The target is a bacterial mRNA interferase: MFKRGGIYSVNLAVEGEGAKEPCPCLVVSNNISNEFSPVVTIVPLSFSNMEKIYEFETFLPAPNNGLGKDAKISSHIIITIDKTKVVGERLGFLTKGLMEKVDKSLKFQLGL

The starting antibody Fv: VH: QVQLQESGPGLVKPSQTLSLTCSFSGFSLTTKYLGIGWIRQPSGKGLEWLAYIDSDDLKYYNPSLKSRLTISKDTSKNQVSLKITSVTAADTAVYFCAREVNQLPDYWGQGTLVTVSS VL: DIQMTQSTSSLSASVGDRVTITCRASQRIDELVAWYQQKPGKAVKLLIYYASKLESGVPSRFSGSGSGTDYTLTISSLQQEDFATYFCQQHYDTVLTFGQGTKLEIK

Here is the predicted structure of the unmutated complex.
């Protein structure tokens, strides 16, 4: 059951890159699509370059994020994937307030 | 050490404006994603969240009270202010300020009693 | 608004008892529940967040659990300093809401 605001492990490996560990990604597609479509739209989480948070990024503090460490959400890397690329259980879930900040970053990135 | 302290008038007459100040130390509202929230508790009753403001001047208000509430900050003084207009006896409570991170009040002040006398 | 309900307003127990306090949300809140301790004349203290994560400096006798709409705070061996009022709070929504509180009285 995919939900907008859920953090999931996603296999983003491409053919020819060899084995990669799944990475945490935030589901940003609407919940109608999340229920009925074979695909889901995600943005990845990053744990590097934490000293800079750009307008297309959202800081995700360690408390209440389900990951146990600070992260940033890369709303400039928007990917639609087959749901079969998602592995394991949901890692965490963003609060409504954090999703509103992500929505702002998505709008910025997309020129809306 | 994170510390917060509320200050207020103690006694306010009905129909007047209640003004509260939260003074804090050990952190600054220049840190992104940190904010200050206000919560109140009438005697012997539960907690009611009132308002929030963060470093980006993003504000949230309790919808049932929104028309009467104004939250503001003075980042250089490490202070946040709350005003409640047109007070009644129902506004008599202990008022707390708290630091909020992602809607989680993690450090609270000790509270200040405000009595609205009719 | 998301309503948080603590059905027990007062609970009596003895030192050494295992105590469980419950909280129910009016909708699913994805484990975004916090627990607080309130003592007269003292600042409110955060104990638990994300349903089960222990805040730094909180004794390990405190624990939290639950999922969906049903959440619990457990004190594994009650001590005299644990006499207080405990309340839950959802931190899912931008409008924060609290349970009504459960007063823990030591027999």
């Amino acid at each position: 059951m995919f939900k907008r605001g859920g953090i999931y492990s996603v296999n983003l490996a491409v053919e020819g890159e060899g084995a990669k560990e799944p990475c945490p990604c935030l589901v940003v597609s609407n919940n109608i699509s999340n229920e009925f479509s074979p695909v889901v739209t995600i943005v990845p989480l990053s744990f590097s370059n934490m000293e800079k948070i750009y307008e297309f990024e959202t800081f995700l503090p360690a408390p209440n994020n389900g990951l146990g460490k600070d992260a940033k959400i890369s709303s400039h890397i928007i990917i639609t994937i087959d749901k079969t690329k998602v592995v394991g259980e949901r890692l965490g879930f963003l609060t409504k307030g954090l999703m509103e900040k992500v929505d702002k970053s998505l709008k910025f990135q997309l020129g809306l | 050490q994170v510390q917060l302290q509320e200050s207020g008038p103690g006694l306010v007459k009905p129909s007047q404006t209640l003004s509260l100040t939260c003074s804090f130390s050990g952190f600054s509202l220049t840190t992104k994603y940190l904010g200050i929230g206000w919560i109140r508790q009438p005697s012997g009753k539960g907690l009611e969240w009132l308002a929030y403001i963060d470093s980006d001047d993003l504000k949230y208000y309790n919808p049932s009270l929104k028309s009467r509430l104004t939250i503001s900050k003075d980042t250089s003084k490490n202070q946040v202010s709350l005003k409640i207009t047109s007070v009644t006896a129902a506004d008599t409570a202990v008022y707390f300020c708290a630091r909020e991170v992602n809607q989680l009040p993690d450090y609270w002040g000790q509270g200040t009693l405000v009595t609205v006398s009719s | 608004d998301i309503q948080m309900t603590q059905s027990t307003s007062s609970l009596s127990a003895s030192v050494g008892d295992r105590v469980t306090i419950t909280c129910r949300a009016s909708q699913r809140i994805d484990e975004l529940v916090a627990w607080y301790q309130q003592k007269p004349g003292k600042a409110v203290k955060l104990l638990i967040y994300y349903a089960s994560k222990l805040e730094s400096g909180v004794p390990s006798r405190f624990s939290g659990s639950g999922s969906g709409t049903d959440y619990t705070l457990t004190i594994s061996s009650l001590q005299q300093e644990d006499f207080a009022t405990y309340f839950c709070q959802q931190h899912y929504d931008t409008v924060l809401t609290f349970g009504q509180g459960t007063k823990l009285e030591i027999k």

The site spans the target's F59–G66 and R90–K101 stretches, with K3 nearby. Antibody residues carry VH or VL and are numbered sequentially along each chain; residues without a prefix are the target's. At the start, CDR-H3 lies against P61, N64, T95 and L98, the light chain meets N64, G66, F93 and T95, and VH D54 and VL D93 form salt bridges with K101 and K96, respectively. All structures and outcomes here are computed, and none has been checked by experiment. Each candidate adds one substitution to the reference, the best design so far.

What happens with VL H91→Q in CDR-L3?

It is predicted to destabilize the complex and is dropped. The histidine rests against N64, whereas the glutamine candidate has no reliable binding pose. A flexible amide of this length may fit the space less well than the ring.

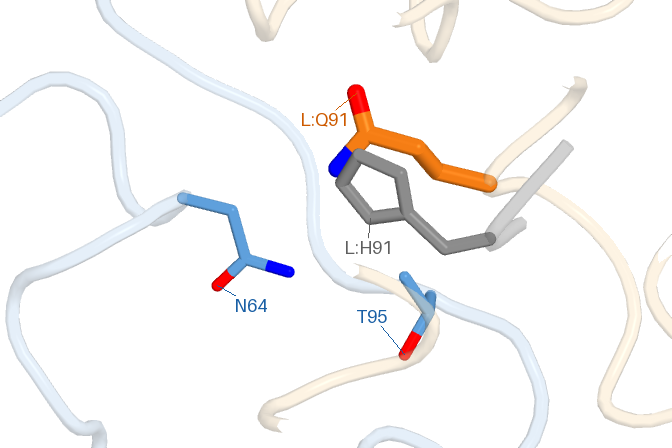
VL H91→Q near N64 and T95, with the old side chain gray, the new one orange and target residues blue. Throughout, dashed lines are the polar contacts of just the one model drawn; the text counts only contacts that most of the models share.

How does VH N102→I fare in CDR-H3?

The prediction is a less stable complex, so asparagine stays. It touches P61 and L98 while its backbone hydrogen-bonds to N64. The candidate cannot be placed with confidence, perhaps because a nonpolar, β-branched residue disturbs this part of the loop.

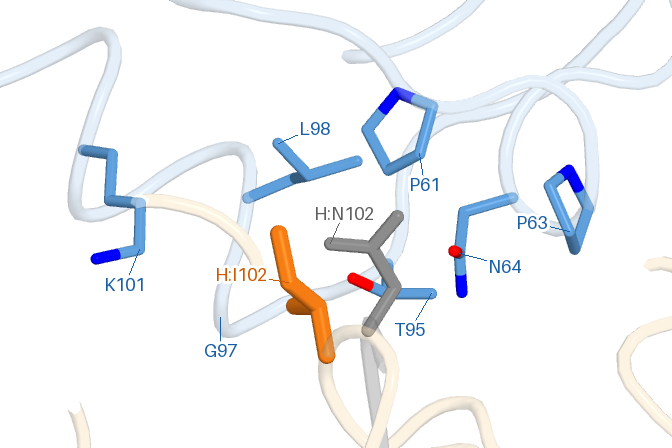
VH N102→I among P61, N64, L98 and their neighbors.

And VH L104→Q, further along that loop?

This substitution is predicted to destabilize the complex and is set aside. Leucine only grazes N64, and the candidate's pose is uncertain, so the contacts do not explain the loss.

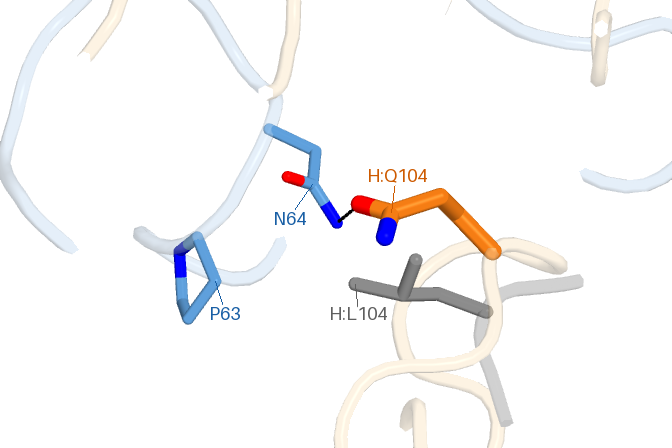
VH L104→Q beside P63 and N64.

What does an aromatic ring do, in VH N102→W?

It destabilizes the modelled complex, leaving the reference unchanged. No dependable arrangement replaces the asparagine's contacts with P61, N64 and L98. Taken with isoleucine, this suggests that the position suits a small polar side chain.

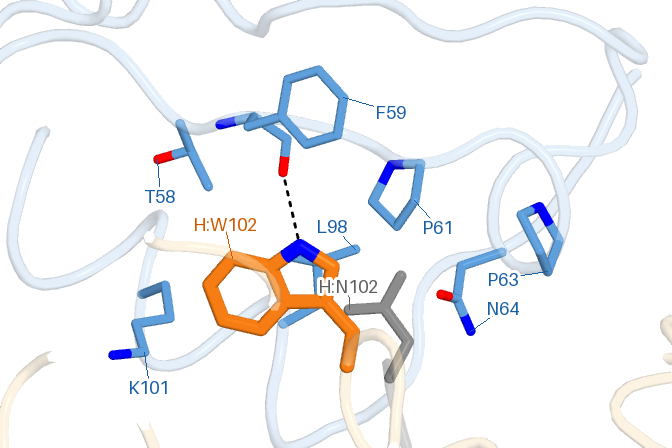
VH N102→W with surrounding residues including F59, P61, N64 and L98.

What follows from VH Q103→K in CDR-H3?

Strong destabilization is predicted, and glutamine is retained. It lies against T95 and hydrogen-bonds both to that residue and to the backbone of G97. Lysine yields no trustworthy pose; it may lose those bonds while bringing a positive charge close to K96.

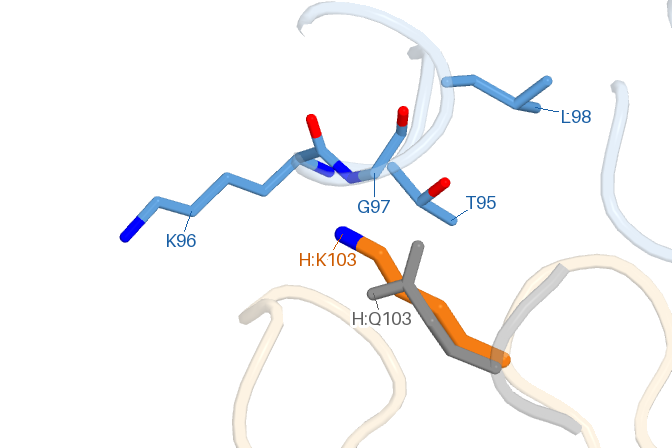
VH Q103→K laid onto the reference pose, with T95, K96, G97 and L98.

How does the complex respond to VL L32→R in CDR-L1?

It is predicted to become far less stable, so the substitution is dropped. Leucine sits against T95, while the arginine candidate has no clear placement. A long, charged side chain probably suits this spot poorly compared with a compact nonpolar one.

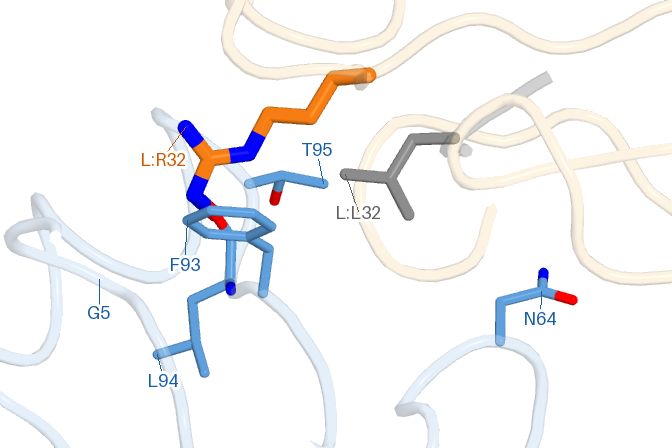
VL L32→R near N64, F93, L94 and T95.

What is the effect of VL Y92→L in CDR-L3?

It is predicted to stabilize the complex greatly, and this candidate becomes the reference. Leucine keeps the main-chain hydrogen bond to K96 and adds packing against F93 and K96, plausibly fitting where the larger ring does not. Elsewhere, VL D30 gains a salt bridge with K3, while VH Y33 leaves K101 and VH Q103 loses its hydrogen bond to T95.

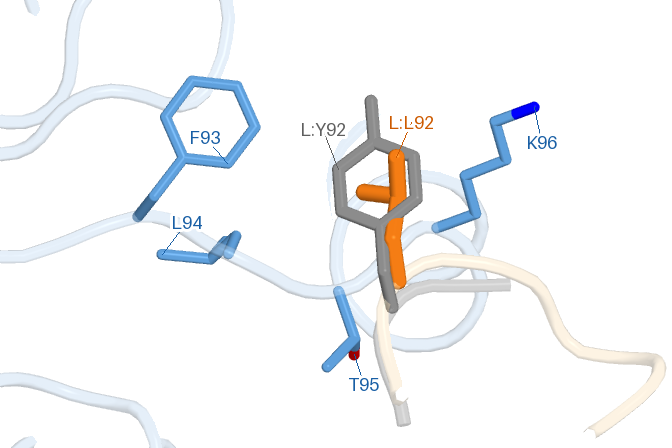
VL Y92→L alongside F93, L94, T95 and K96.

Where does VH V101→A in CDR-H3 lead?

To predicted destabilization, so valine remains. Valine leans on P61, whereas alanine merely brushes P63 and N64. VH Y33 picks up T58 and K101, and VH Q103 regains its bond to T95, but these apparently cannot make up for the lost nonpolar contact with proline.

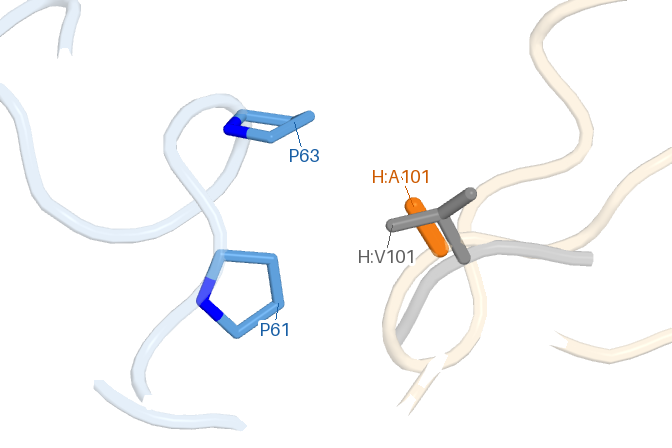
VH V101→A next to P61 and P63.

What about exchanging isomers, with VL L92→I?

The exchange is predicted to destabilize the complex and is not kept. Isoleucine preserves the F93 contact and the backbone bond to K96 but no longer packs against that lysine. VH N102 also loses its bond to N64, and VH Q103 its contacts with T95 and G97, suggesting that branching nearer the backbone shifts the wider interface.

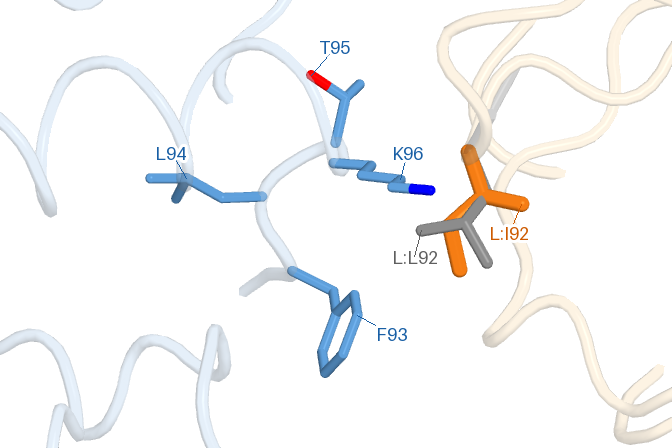
VL L92→I facing the stretch from F93 to K96.

How does VH N102→F compare with the reference?

Its complex is computed to be less stable, and asparagine stays again. Phenylalanine trades P61 and the backbone bond to N64 for contacts with G97, L98 and K101. VH D56 gains a salt bridge with K101 and VL Y50 a bond to the F93 backbone, but VH Q103 loses T95 and G97. The ring may be displacing its neighbor.

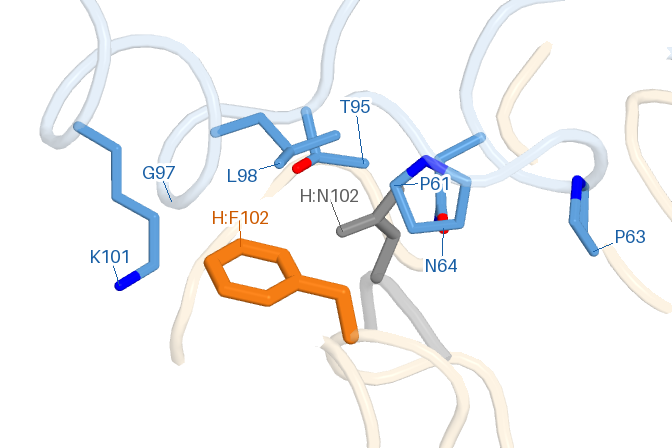
VH N102→F amid residues including P61, N64, G97, L98 and K101.

What comes of VL T94→S in CDR-L3?

Destabilization is predicted, and the reference stands. Threonine lightly touches K96 and G97; serine makes no lasting target contact, although VL Y50 now meets F93. The missing methyl group may matter, but such faint contacts explain little.

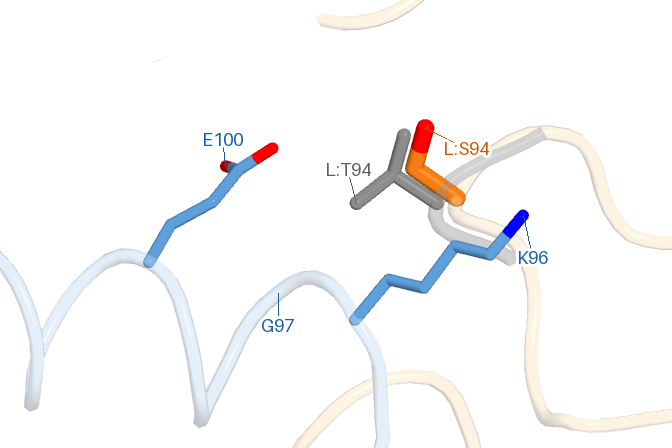
VL T94→S near K96, G97 and E100.

What does a negative charge do, in VH V101→D?

It is predicted to destabilize the complex severely and is discarded. Valine's contact with P61 gives way to an uncertain pose. A carboxylate is costly to bury against proline, so this result, like alanine's, points to a need for nonpolar bulk.

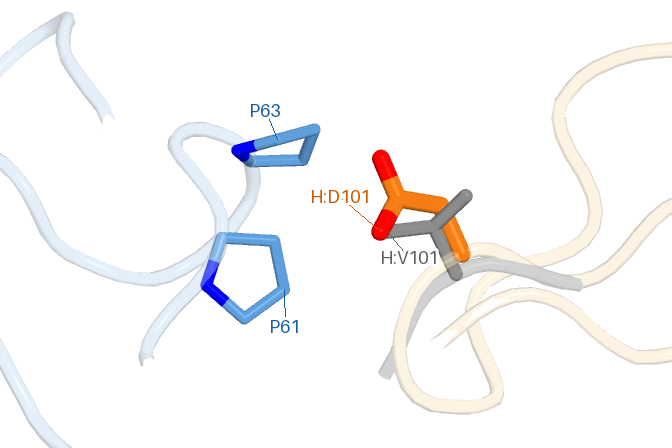
VH V101→D laid onto the reference pose, beside P61 and P63.

How does VL Y50→L play out in CDR-L2?

The modelled complex is destabilized, so tyrosine is kept. In the reference its ring lies over G92, while leucine contacts N64 instead. CDR-H3 contacts change too: VH N102 exchanges its backbone bond for other hydrogen bonds to P63 and N64, VH L104 meets N64, and VH V101 loses P61. A flat ring may cover the glycine better.

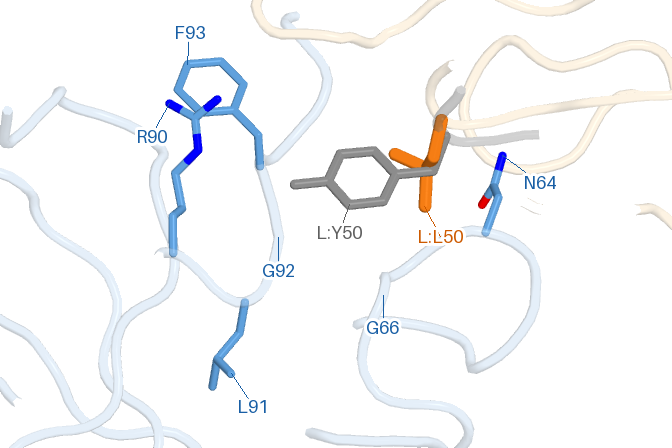
VL Y50→L with N64, G66 and the stretch from R90 to F93.

And VL L92→A, back in CDR-L3?

A large loss of stability is predicted, and leucine stays. Alanine retains the main-chain bond to K96 but packs against neither F93 nor K96. With tyrosine and isoleucine also ranking below leucine, both size and shape appear to count.

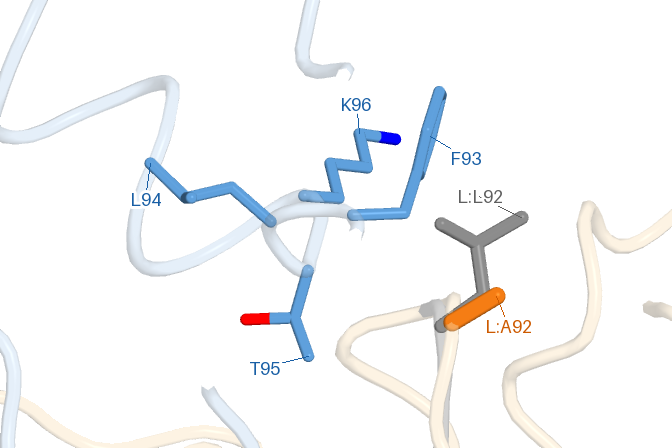
VL L92→A beside F93, L94, T95 and K96.

What results from VL D30→E in CDR-L1?

The substitution is predicted to stabilize the complex and is carried forward. Aspartate forms salt bridges with K3 and R90 and lies against R90 and F93; glutamate keeps just the R90 bridge and the F93 contact. Its extra reach might ease the pairing with arginine, but the contacts alone do not explain the gain.

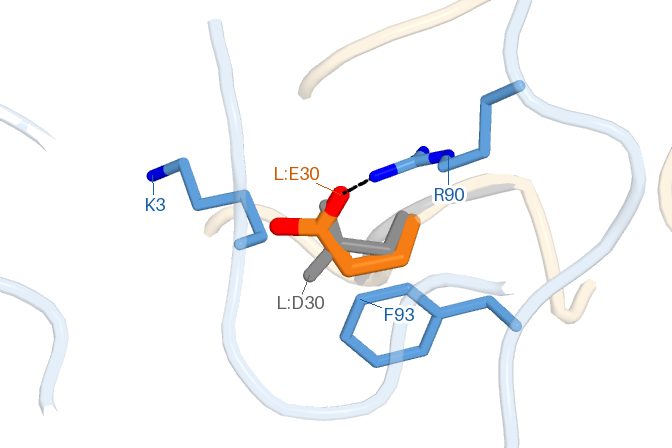
VL D30→E with K3, R90 and F93.

What happens with VL H91→N in CDR-L3?

Stabilization is predicted, making this candidate the reference. Histidine by now only skims N64 and T95, whereas asparagine hydrogen-bonds to N64. VH N102 gains a bond to the N64 backbone, VH L104 settles against N64, and VL Y50 bonds to the F93 backbone. The shorter amide may be better positioned than glutamine, though that was tried in an earlier reference.

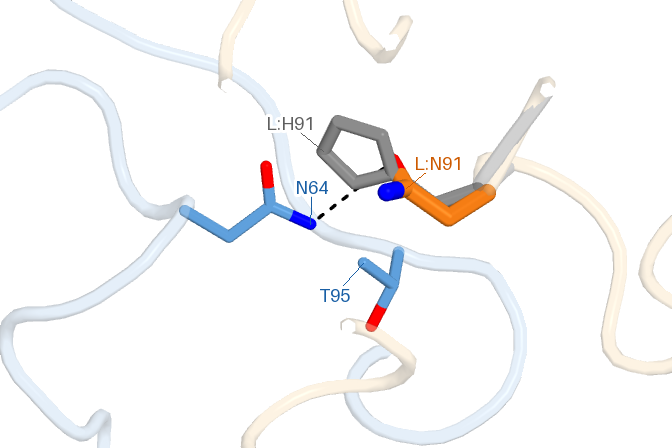
VL H91→N next to N64 and T95.

The best design overall combines VL D30→E, VL H91→N and VL Y92→L, and is predicted to form a far more stable complex than the start, with a confidently modelled interface: VH: QVQLQESGPGLVKPSQTLSLTCSFSGFSLTTKYLGIGWIRQPSGKGLEWLAYIDSDDLKYYNPSLKSRLTISKDTSKNQVSLKITSVTAADTAVYFCAREVNQLPDYWGQGTLVTVSS VL: DIQMTQSTSSLSASVGDRVTITCRASQRIEELVAWYQQKPGKAVKLLIYYASKLESGVPSRFSGSGSGTDYTLTISSLQQEDFATYFCQQNLDTVLTFGQGTKLEIK

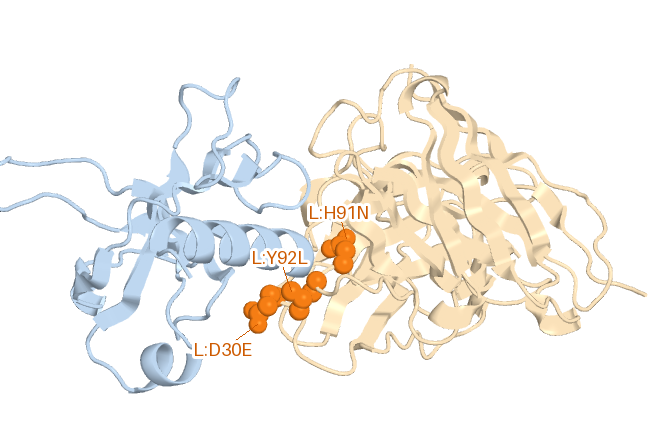
The whole final complex, with the target pale blue, the antibody pale orange and side chains that differ from the start as orange spheres.

What, then, does this target want from a binder?

The predictions favor neutral amides around N64, T95 and G97: asparagine at VL 91 and VH 102, and glutamine at VH 103. Beside these hydrogen bonds they favor closely fitted packing, with VH V101 on P61, VH L104 on N64, VL L32 and VL L92 on F93, and the VL Y50 ring over G66 and G92. Acidic side chains match the target's basic ones, pairing VL E30 and VL E31 with R90, VL D93 with K96, and VH D54 with K101, though only VL 30 is varied among these.

The predictions most strongly disfavor the charges tried at VL 32, VH 101 and VH 103, and alanine or tyrosine in place of VL L92. They also argue against hydrophobic bulk at VH 102, isoleucine at VL 92, and trimming VH V101 or VL T94.